The target was oncomodulin-1, and the binder was a nanobody.

Target sequence: MSITDVLSADDIAAALQECRDPDTFEPQKFFQTSGLSKMSANQVKDVFRFIDNDQSGYLDEEELKFFLQKFESGARELTESETKSLMAAADNDGDGKIGAEEFQEMVHS

Starting nanobody, numbered sequentially along the chain: EVQLVESGGGLVQTGDSLRLSCAASGSLSEILSMAWFRQAPGKQRELVARVYSSGSTRYADFAKVRFTISRDTAKQTVYLQMSSLRPEDTAVYYCAVRDINGRYWGQGTQVTVSS

Modelled complex:
């Protein structure tokens, strides 16, 4: 089961190139370039379940540092600053966890 | 149960056009991508084109100029417009659909291009 069955490999490569340097990750730019922002709400939630590797129903801060690697295994880790910013942008209720709904809302914000 | 029904295949002459259709139905989650593959006798199945729910498309090199993939999301249907057909395009053409639960295949539709 490959993420490139559901997002174009070219779009993923372009999105990763835009943020290849540390501290250049911008979530909204990544979602636009990768094609995620063009998918329906339910489709985005389905992609979230695909990238939730342990099927816990959420991503926590420890998992978020590997966010880019969920799209390409060779991608860099997010910096601590990028990880905290991504969590803050998505974590609407402050519980330190991002669920499918919060992810979808962030993608479409 | 998921059903994929391909149609539009047939016997045509070199230079002709054909339009393939594939309608998906059954217990699918929202479709994440739809694709056409083909398999000629003695060869492995190969991707022809894919359309993603983002609207992006991908084509095999042999298809980039002569074939166009499109979809009708409301009908859960994918199309392949084939132009300038050649004898080497002769194959069984298969529809494939991807949702969160897996990839599903149709039964195939034969395309035969005579010289």
């Amino acid at each position: 089961m490959s993420i490139t069955d559901v997002l174009s490999a070219d779009d993923i490569a372009a999105a990763l190139q835009e943020c290849r340097d540390p501290d250049t990750f911008e979530p909204q730019k990544f979602f636009q370039t990768s094609g995620l922002s063009k998918m329906s709400a339910n489709q985005v939630k389905d992609v979230f379940r695909f990238i939730d590797n342990d099927q816990s129903g959420y991503l926590d801060e420890e998992e978020l540092k590997f966010f880019l690697q969920k799209f390409e295994s060779g991608a860099r880790e997010l910096t601590e600053s990028e990880t905290k910013s991504l969590m803050a942008a998505a974590d609407n209720d402050g519980d330190g966890k991002i669920g499918a709904e919060e992810f979808q809302e962030m993608v479409h914000s | 149960e998921v059903q994929l029904v391909e149609s539009g295949g047939g016997l045509v002459q070199t230079g002709d056009s054909l339009r393939l259709s594939c309608a998906a139905s059954g217990s699918l989650s929202e479709i994440l991508s739809m694709a056409w593959f083909r398999q000629a006798p003695g060869k492995q199945r190969e991707l022809v084109a894919r359309v993603y729910s983002s609207g992006s498309t991908r084509y095999a090199d042999f298809a980039k100029v002569r074939f166009t993939i499109s979809r009708d999301t409301a009908k859960q249907t994918v199309y392949l417009q084939m132009s300038s057909l050649r004898p080497e395009d002769t194959a069984v053409y298969y529809c494939a659909v991807r949702d969160i639960n897996g990839r599903y295949w149709g039964q195939g539709t034969q395309v035969t291009v005579s010289s």

All structures and effects on binding described here came from computation, with nothing measured at the bench.

## Variant 1: positions 33 and 52

Tyrosine in place of the binder's Ser33 (CDR1), with lysine in place of Tyr52 (CDR2), was predicted to diminish binding sharply. Ser33 had hydrogen-bonded to the backbone of target Asp5. Tyr52 had bonded to the backbone of target Thr4 and rested against Asp5, Val6, Leu7 and Ser8. No reliable pose emerged, perhaps because the pair crowded one spot and removed a flat ring from the other. The starting design remained the incumbent, the best so far.

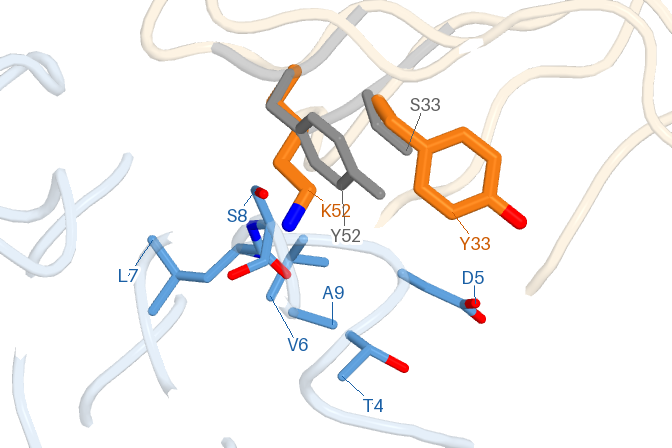
Lys52 and Tyr33 are overlaid on the earlier pose near target Thr4 to Ala9, with old side chains gray, new ones orange and target residues blue. Each close-up shows one of several predicted models, with close polar atoms joined by dashes; the description keeps to bonds found in a majority of the models.

## Variant 2: positions 31 and 50

With tyrosine in place of Ile31 (CDR1) and glutamate in place of Arg50 (CDR2), the modelled interaction got much weaker. Ile31 had hydrogen-bonded through its backbone to target Gln43, while Arg50 had only grazed target Thr4 and Asp5. The variant could not be placed dependably, though a new negative charge near Asp5 was a plausible liability.

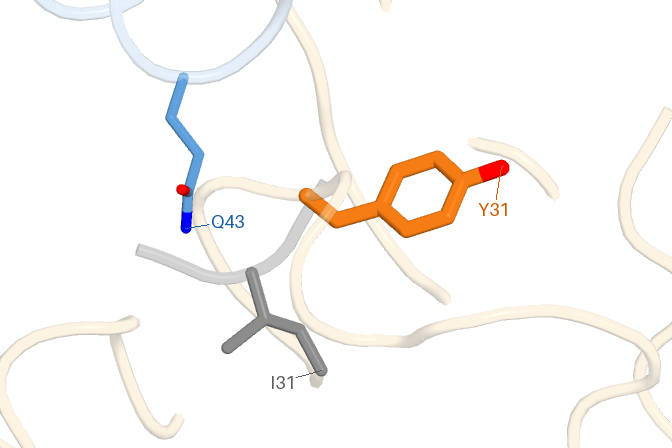
Tyrosine in place of Ile31 is shown with target Gln43.

## Variant 3: positions 52 and 98

Leucine in place of Tyr52 and threonine in place of Arg98 (CDR3) were expected to reduce affinity greatly. Arg98 had leaned on target Met1. Leucine kept position 52 hydrophobic but offered no broad ring for the target's Asp5 to Ser8 stretch, which may explain why no convincing complex formed.

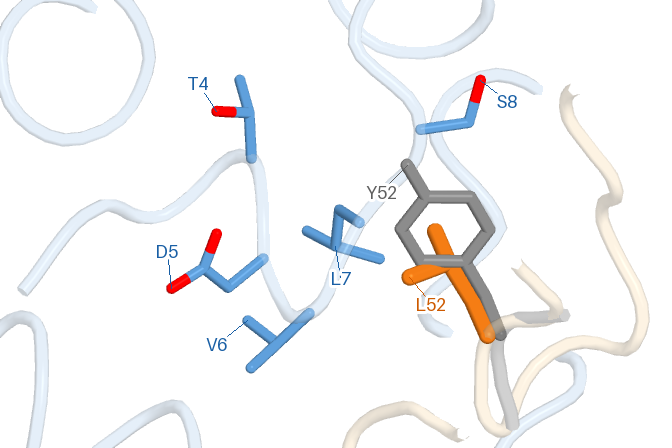
Leucine in place of Tyr52 is superimposed on the earlier pose beside target Thr4 to Ser8.

## Variant 4: positions 32 and 100

Glutamate in place of Leu32 (CDR1), plus arginine in place of Ile100 (CDR3), made the modelled interaction far weaker. Leu32 had nestled against target Val6, Gln43 and Asp46, and Ile100 against Asp46 and Phe50. The new pose was uncertain. Both nonpolar contacts had been traded for charges, and Glu32 would probably have repelled Asp46.

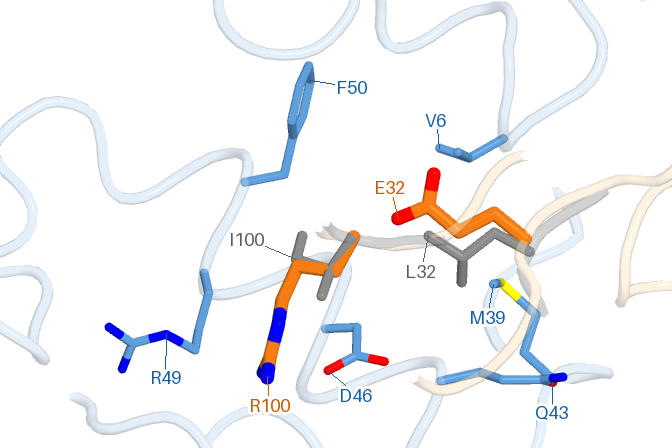
Glu32 and Arg100 are overlaid on the earlier pose near target Val6, Gln43, Asp46 and Phe50.

## Variant 5: positions 33 and 52

This variant had alanine in place of Ser33 and leucine in place of Tyr52, and was predicted to diminish binding severely. It gave no trustworthy pose. Both hydroxyls available to the target's backbone at Thr4 and Asp5 were gone, along with the ring, so several losses could have contributed.

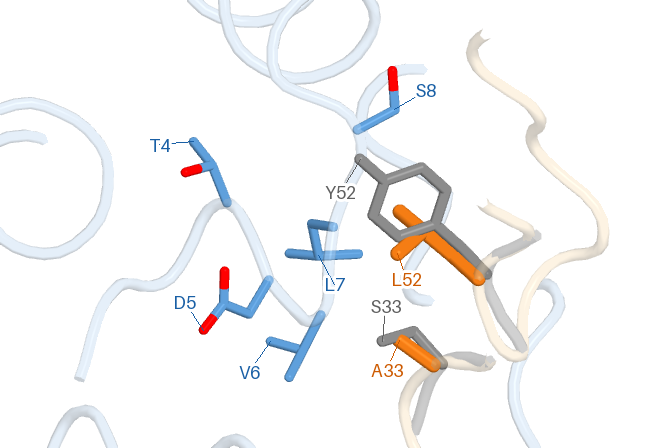
Leu52 and Ala33 are laid onto the earlier pose next to target Thr4 to Ser8.

## Variant 6: positions 56 and 100

Glycine in place of Ser56 (CDR2) and valine in place of Ile100 were expected to reduce affinity. Ser56 had hydrogen-bonded to target Asp11, which glycine hardly reached. Val100 still met target Asp46 but touched Arg49 instead of Phe50. The lost bond and the shorter side chain were both reasonable suspects.

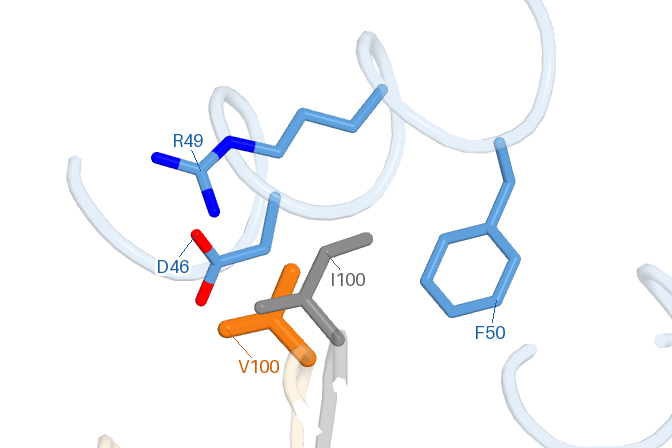
Valine in place of Ile100 appears with target Asp46, Arg49 and Phe50.

## Variant 7: positions 30 and 56

The binder received methionine in place of Glu30 (CDR1) and aspartate in place of Ser56, and the modelled interaction got much weaker. Glu30 had hydrogen-bonded to target Ser40 and Asn42, a job methionine does poorly. Asp56 would have faced the like charge of target Asp11, although no settled pose was available to confirm this.

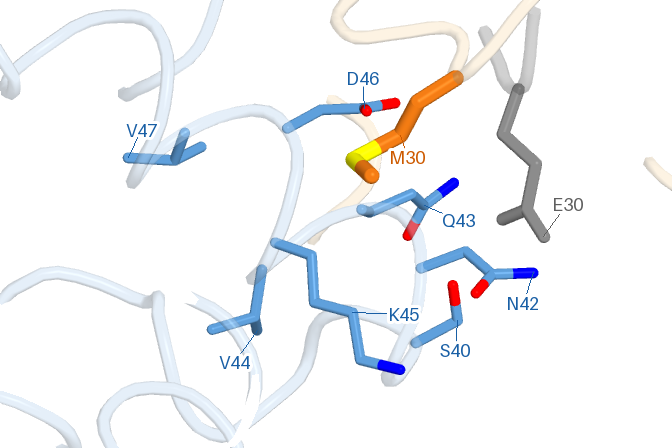
Methionine in place of Glu30 is overlaid on the earlier pose near target Ser40 and Asn42 to Val47.

## Variant 8: positions 52 and 58

Phenylalanine in place of Tyr52, together with lysine in place of Arg58 (CDR2), was predicted to boost binding. Phe52 gave up the hydrogen bond to target Thr4 but still covered Asp5 to Ser8, suggesting that the ring mattered more than the hydroxyl. Arg58 had brushed target Ala9 and Asp10, whereas Lys58 made no lasting contact. These changes did not explain the gain itself. Both mutations were carried forward in the new incumbent.

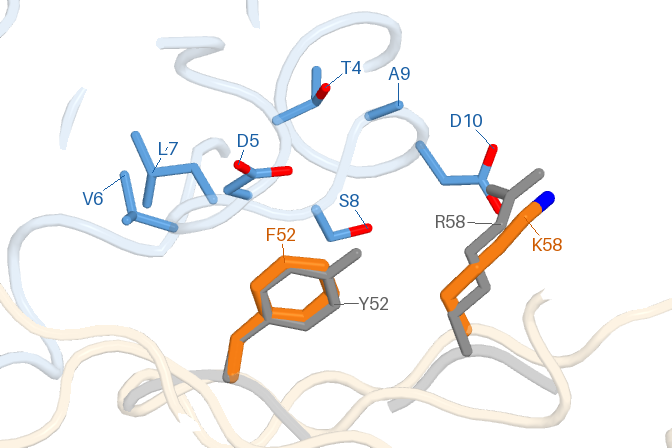
Phenylalanine in place of Tyr52 and lysine in place of Arg58 are shown with target Thr4 to Asp10.

## Variant 9: positions 98 and 103

Asparagine in place of Arg98 and glutamate in place of Arg103 (CDR3) were expected to enhance affinity. Asn98 retained the contact with target Met1. Glu103, however, replaced a salt bridge to target Asp5 with a nearby like charge, and the binder's Glu30 lost its bond to target Asn42. Meanwhile the binder's Arg50 formed its own salt bridge with Asp5, which may have offset those costs. This variant became the incumbent.

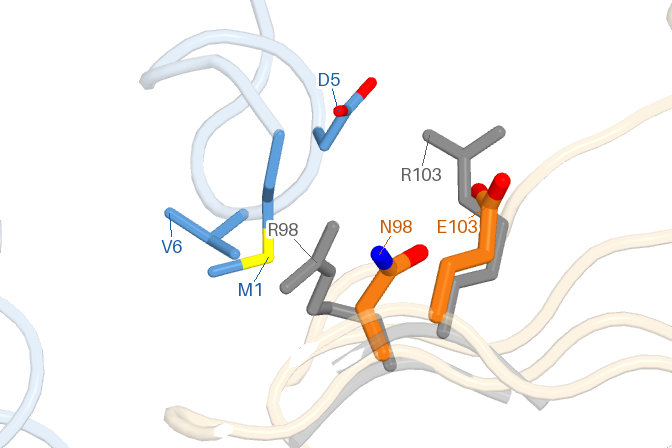
Asparagine in place of Arg98 and glutamate in place of Arg103 appear with target Met1, Asp5 and Val6.

## Variant 10: positions 50 and 52

Tyrosine in place of Arg50, with histidine in place of Phe52, left the modelled interaction far weaker. No credible pose was found. Tyrosine could not supply the salt bridge to target Asp5, and histidine's smaller, more polar ring probably suited Val6 and Leu7 less well.

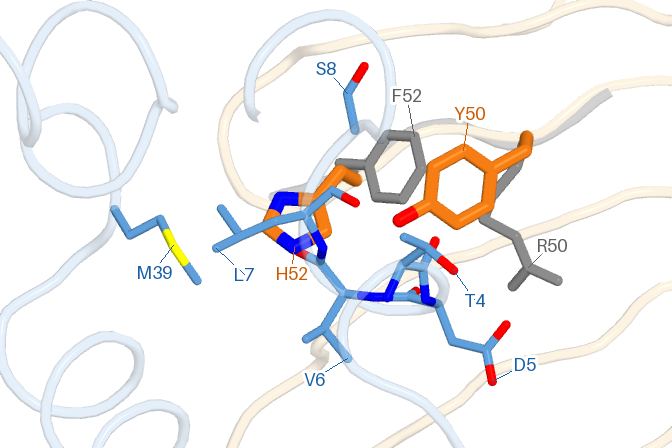
His52 and Tyr50 are superimposed on the earlier pose near target Thr4 to Ser8 and Met39.

## Variant 11: positions 31 and 32

Leucine in place of Ile31 and aspartate in place of Leu32 were predicted to diminish binding greatly, and the pose was unresolved. The backbone bond from position 31 to target Gln43 could in principle have survived. Asp32 seemed the likelier problem, since it put an acid where leucine had met target Val6 and Asp46.

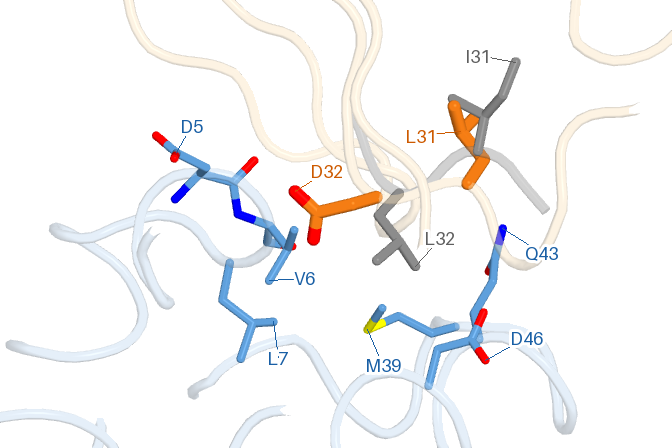
Asp32 and Leu31 are overlaid on the earlier pose near target Val6, Gln43 and Asp46.

## Variant 12: positions 31 and 56

With tyrosine in place of Ile31 and tryptophan in place of Ser56, affinity was expected to fall steeply. The binder found no dependable placement. Tryptophan may have been too bulky to reproduce serine's bond to target Asp11, but Tyr31 had also been part of the poorly performing variant 2.

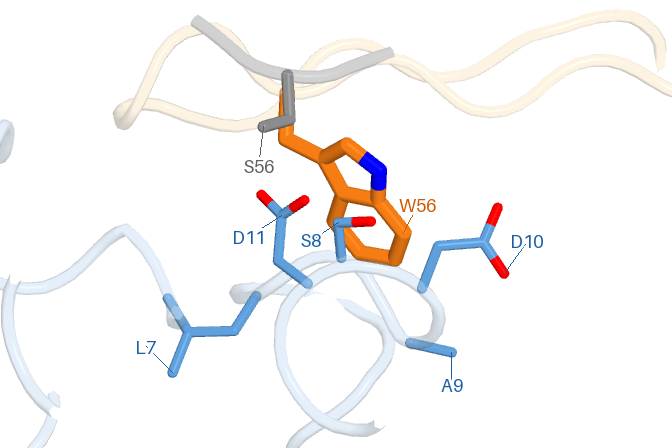
Tryptophan in place of Ser56 is laid onto the earlier pose beside target Leu7 to Asp11.

## Variant 13: positions 33 and 100

Glycine in place of Ser33, plus threonine in place of Ile100, made the modelled interaction much weaker, with no reliable pose. Glycine had no hydroxyl to offer the backbone of target Asp5. Threonine, being shorter and more polar, presumably fitted less well where the incumbent's Ile100 lay against target Asp46 and Arg49.

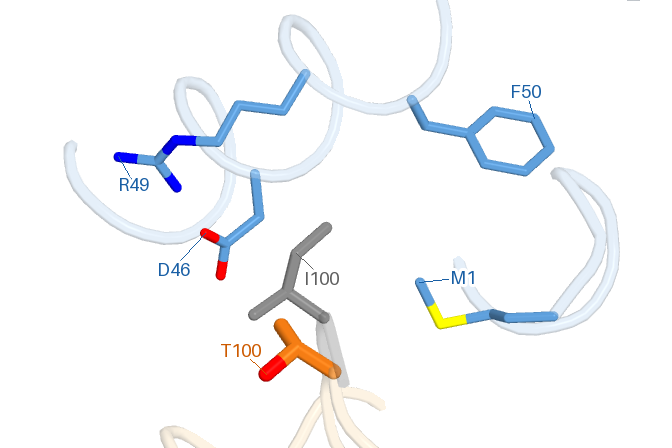
Threonine in place of Ile100 is shown with target Met1, Asp46, Arg49 and Phe50.

## Variant 14: positions 99 and 100

Tyrosine in place of Asp99 (CDR3) and methionine in place of Ile100 were predicted to boost binding. Tyr99 only skimmed target Met1, as aspartate had, and Met100 kept the contacts with target Asp46 and Arg49. Flexible methionine may have fitted better along their side-chain carbons, but the unchanged partners left the cause unclear. Both mutations entered the incumbent.

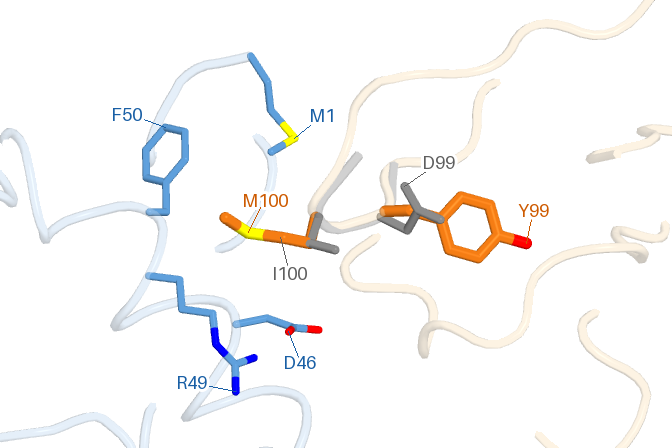
Methionine in place of Ile100 and tyrosine in place of Asp99 appear with target Met1, Asp46, Arg49 and Phe50.

## Variant 15: positions 32 and 50

Serine in place of Leu32 and isoleucine in place of Arg50 were expected to reduce affinity drastically. The complex could not be modelled with confidence. Serine was probably too small and polar for the space between target Val6, Gln43 and Asp46, and isoleucine could not pair with Asp5.

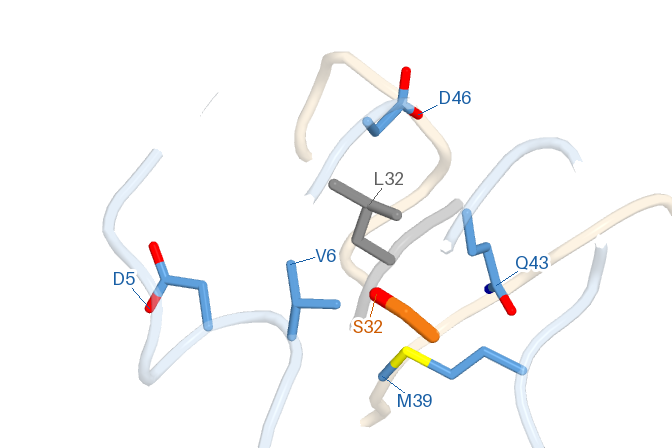
Serine in place of Leu32 is shown with target Asp5, Val6, Met39, Gln43 and Asp46.

## Variant 16: positions 50 and 52

Given tyrosine in place of Arg50 and proline in place of Phe52, the modelled interaction got far weaker and lacked a definite pose. The charge partner for target Asp5 and the ring covering Asp5 to Ser8 were removed together. Proline may also have distorted the CDR2 backbone.

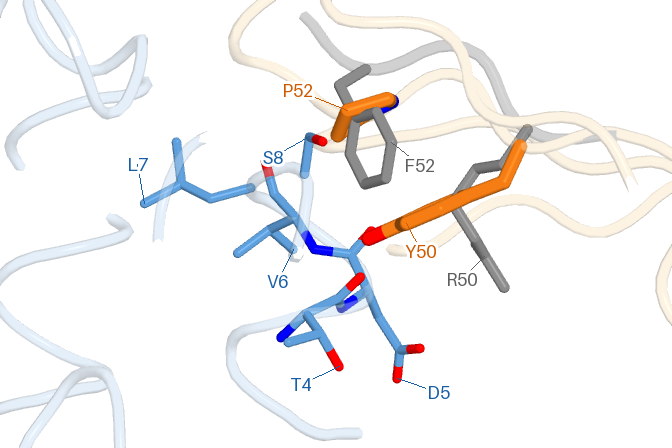
Pro52 and Tyr50 are overlaid on the earlier pose beside target Thr4 to Ser8.

## Variant 17: positions 30 and 52

Glutamine in place of Glu30, with tryptophan in place of Phe52, was predicted to diminish binding sharply. In the incumbent, Glu30 once more bonded to both target Ser40 and Asn42, but Gln30 merely grazed Gln43. Trp52 bonded to the backbone of target Thr4 and lost its packing against Asp5.

Elsewhere, the binder's Leu32 parted from target Asp46, Met100 left Arg49, and Asn98 moved from Met1 to Asp5. Such scattered changes suggested that the larger ring, the lost bonds or both had shifted the whole binder.

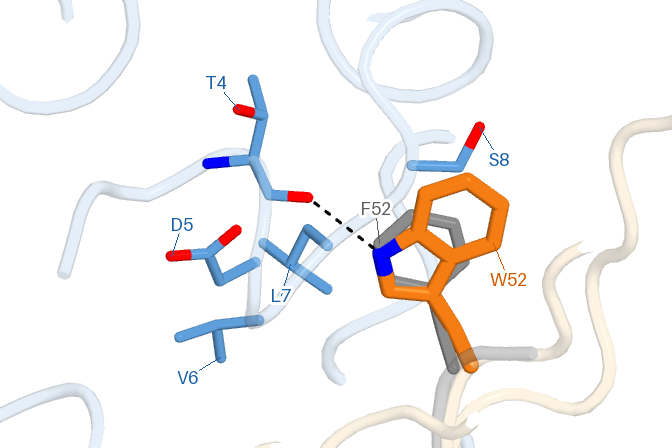
Tryptophan in place of Phe52 is shown with target Thr4 to Ser8.

## Variant 18: positions 54 and 99

Threonine in place of Ser54 (CDR2) and glutamine in place of Tyr99 were expected to reduce affinity greatly. Thr54 kept serine's contact with target Gly35 and added Met39, while Gln99 stayed at the fringe of target Met1. Nothing in these contacts accounted for so large a drop.

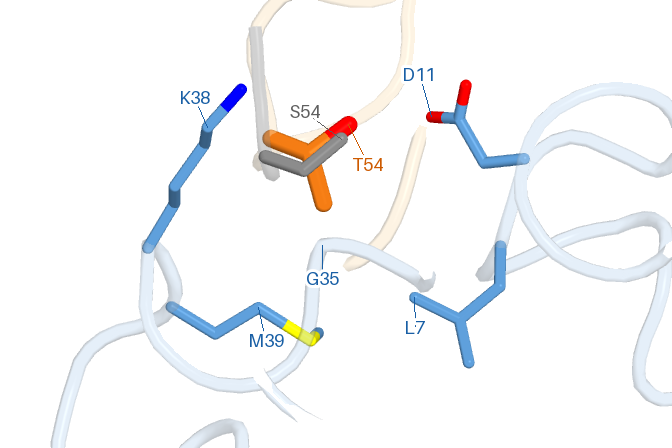
Threonine in place of Ser54 appears with target Leu7, Asp11, Gly35, Lys38 and Met39.

## Variant 19: positions 31 and 52

With methionine in place of Ile31 and leucine in place of Phe52, the modelled interaction became much weaker and the pose uncertain. As in variants 3 and 5, leucine may have been a poor substitute for a ring against target Asp5 to Ser8, though Met31 could also have disturbed the loop that bonded to Gln43.

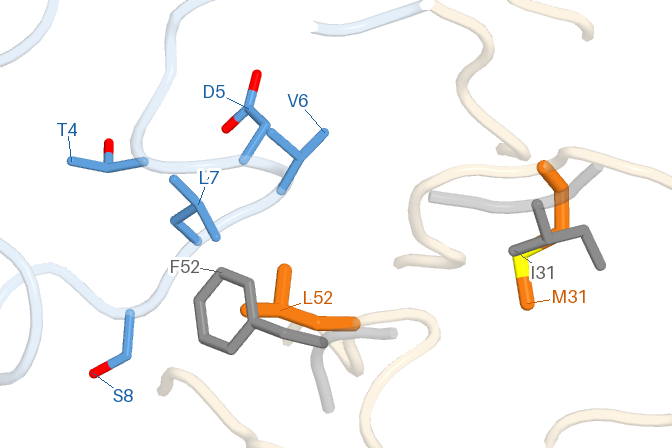
Leu52 and Met31 are superimposed on the earlier pose near target Thr4 to Ser8.

## The resulting design

Variant 14 was the best overall, carrying Phe52, Lys58, Asn98, Tyr99, Met100 and Glu103. Its modelled pose was well defined, and its predicted binding was far stronger than the starting nanobody's.

Final sequence: EVQLVESGGGLVQTGDSLRLSCAASGSLSEILSMAWFRQAPGKQRELVARVFSSGSTKYADFAKVRFTISRDTAKQTVYLQMSSLRPEDTAVYYCAVNYMNGEYWGQGTQVTVSS

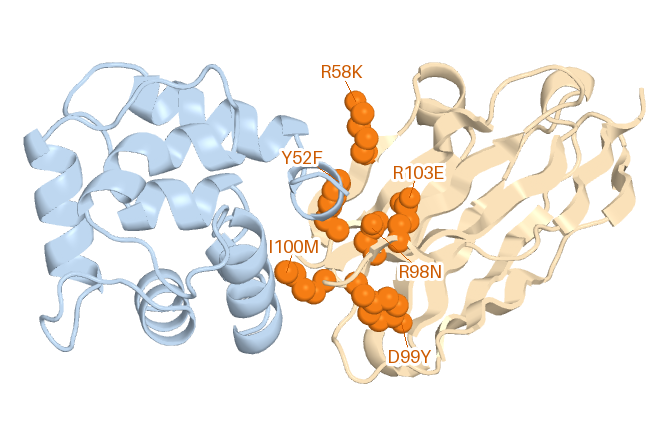
The final complex shows the target in pale blue, the binder in pale orange and the side chains that differ from the start as orange spheres.

## What the target wanted

Every variant paired two mutations, so preferences at single positions remained inferences. At the target's N-terminal end, the predictions favored a six-membered aromatic ring at binder position 52, preferably phenylalanine, over Asp5 to Ser8. Around it they favored Arg50 as the charge partner for target Asp5, and small hydroxyl side chains at 33 and 56 for the Asp5 backbone and Asp11.

Along the target helix running through Asn42 to Arg49, they favored Glu30 for hydrogen bonds to Asn42 and neighboring Ser40, Ile31 with its backbone bond to Gln43, and nonpolar Leu32 and Met100 flanking Asp46. Ser54, Lys58, Asn98, Tyr99 and Glu103 belonged to the best combination, though their contacts gave no clear reason why.

The predictions argued against charged or small polar residues at 32 and 100, an acid or a bulky ring at 56, and removing the positive charge at 50. At 52, they disfavored non-aromatic residues, histidine and tryptophan.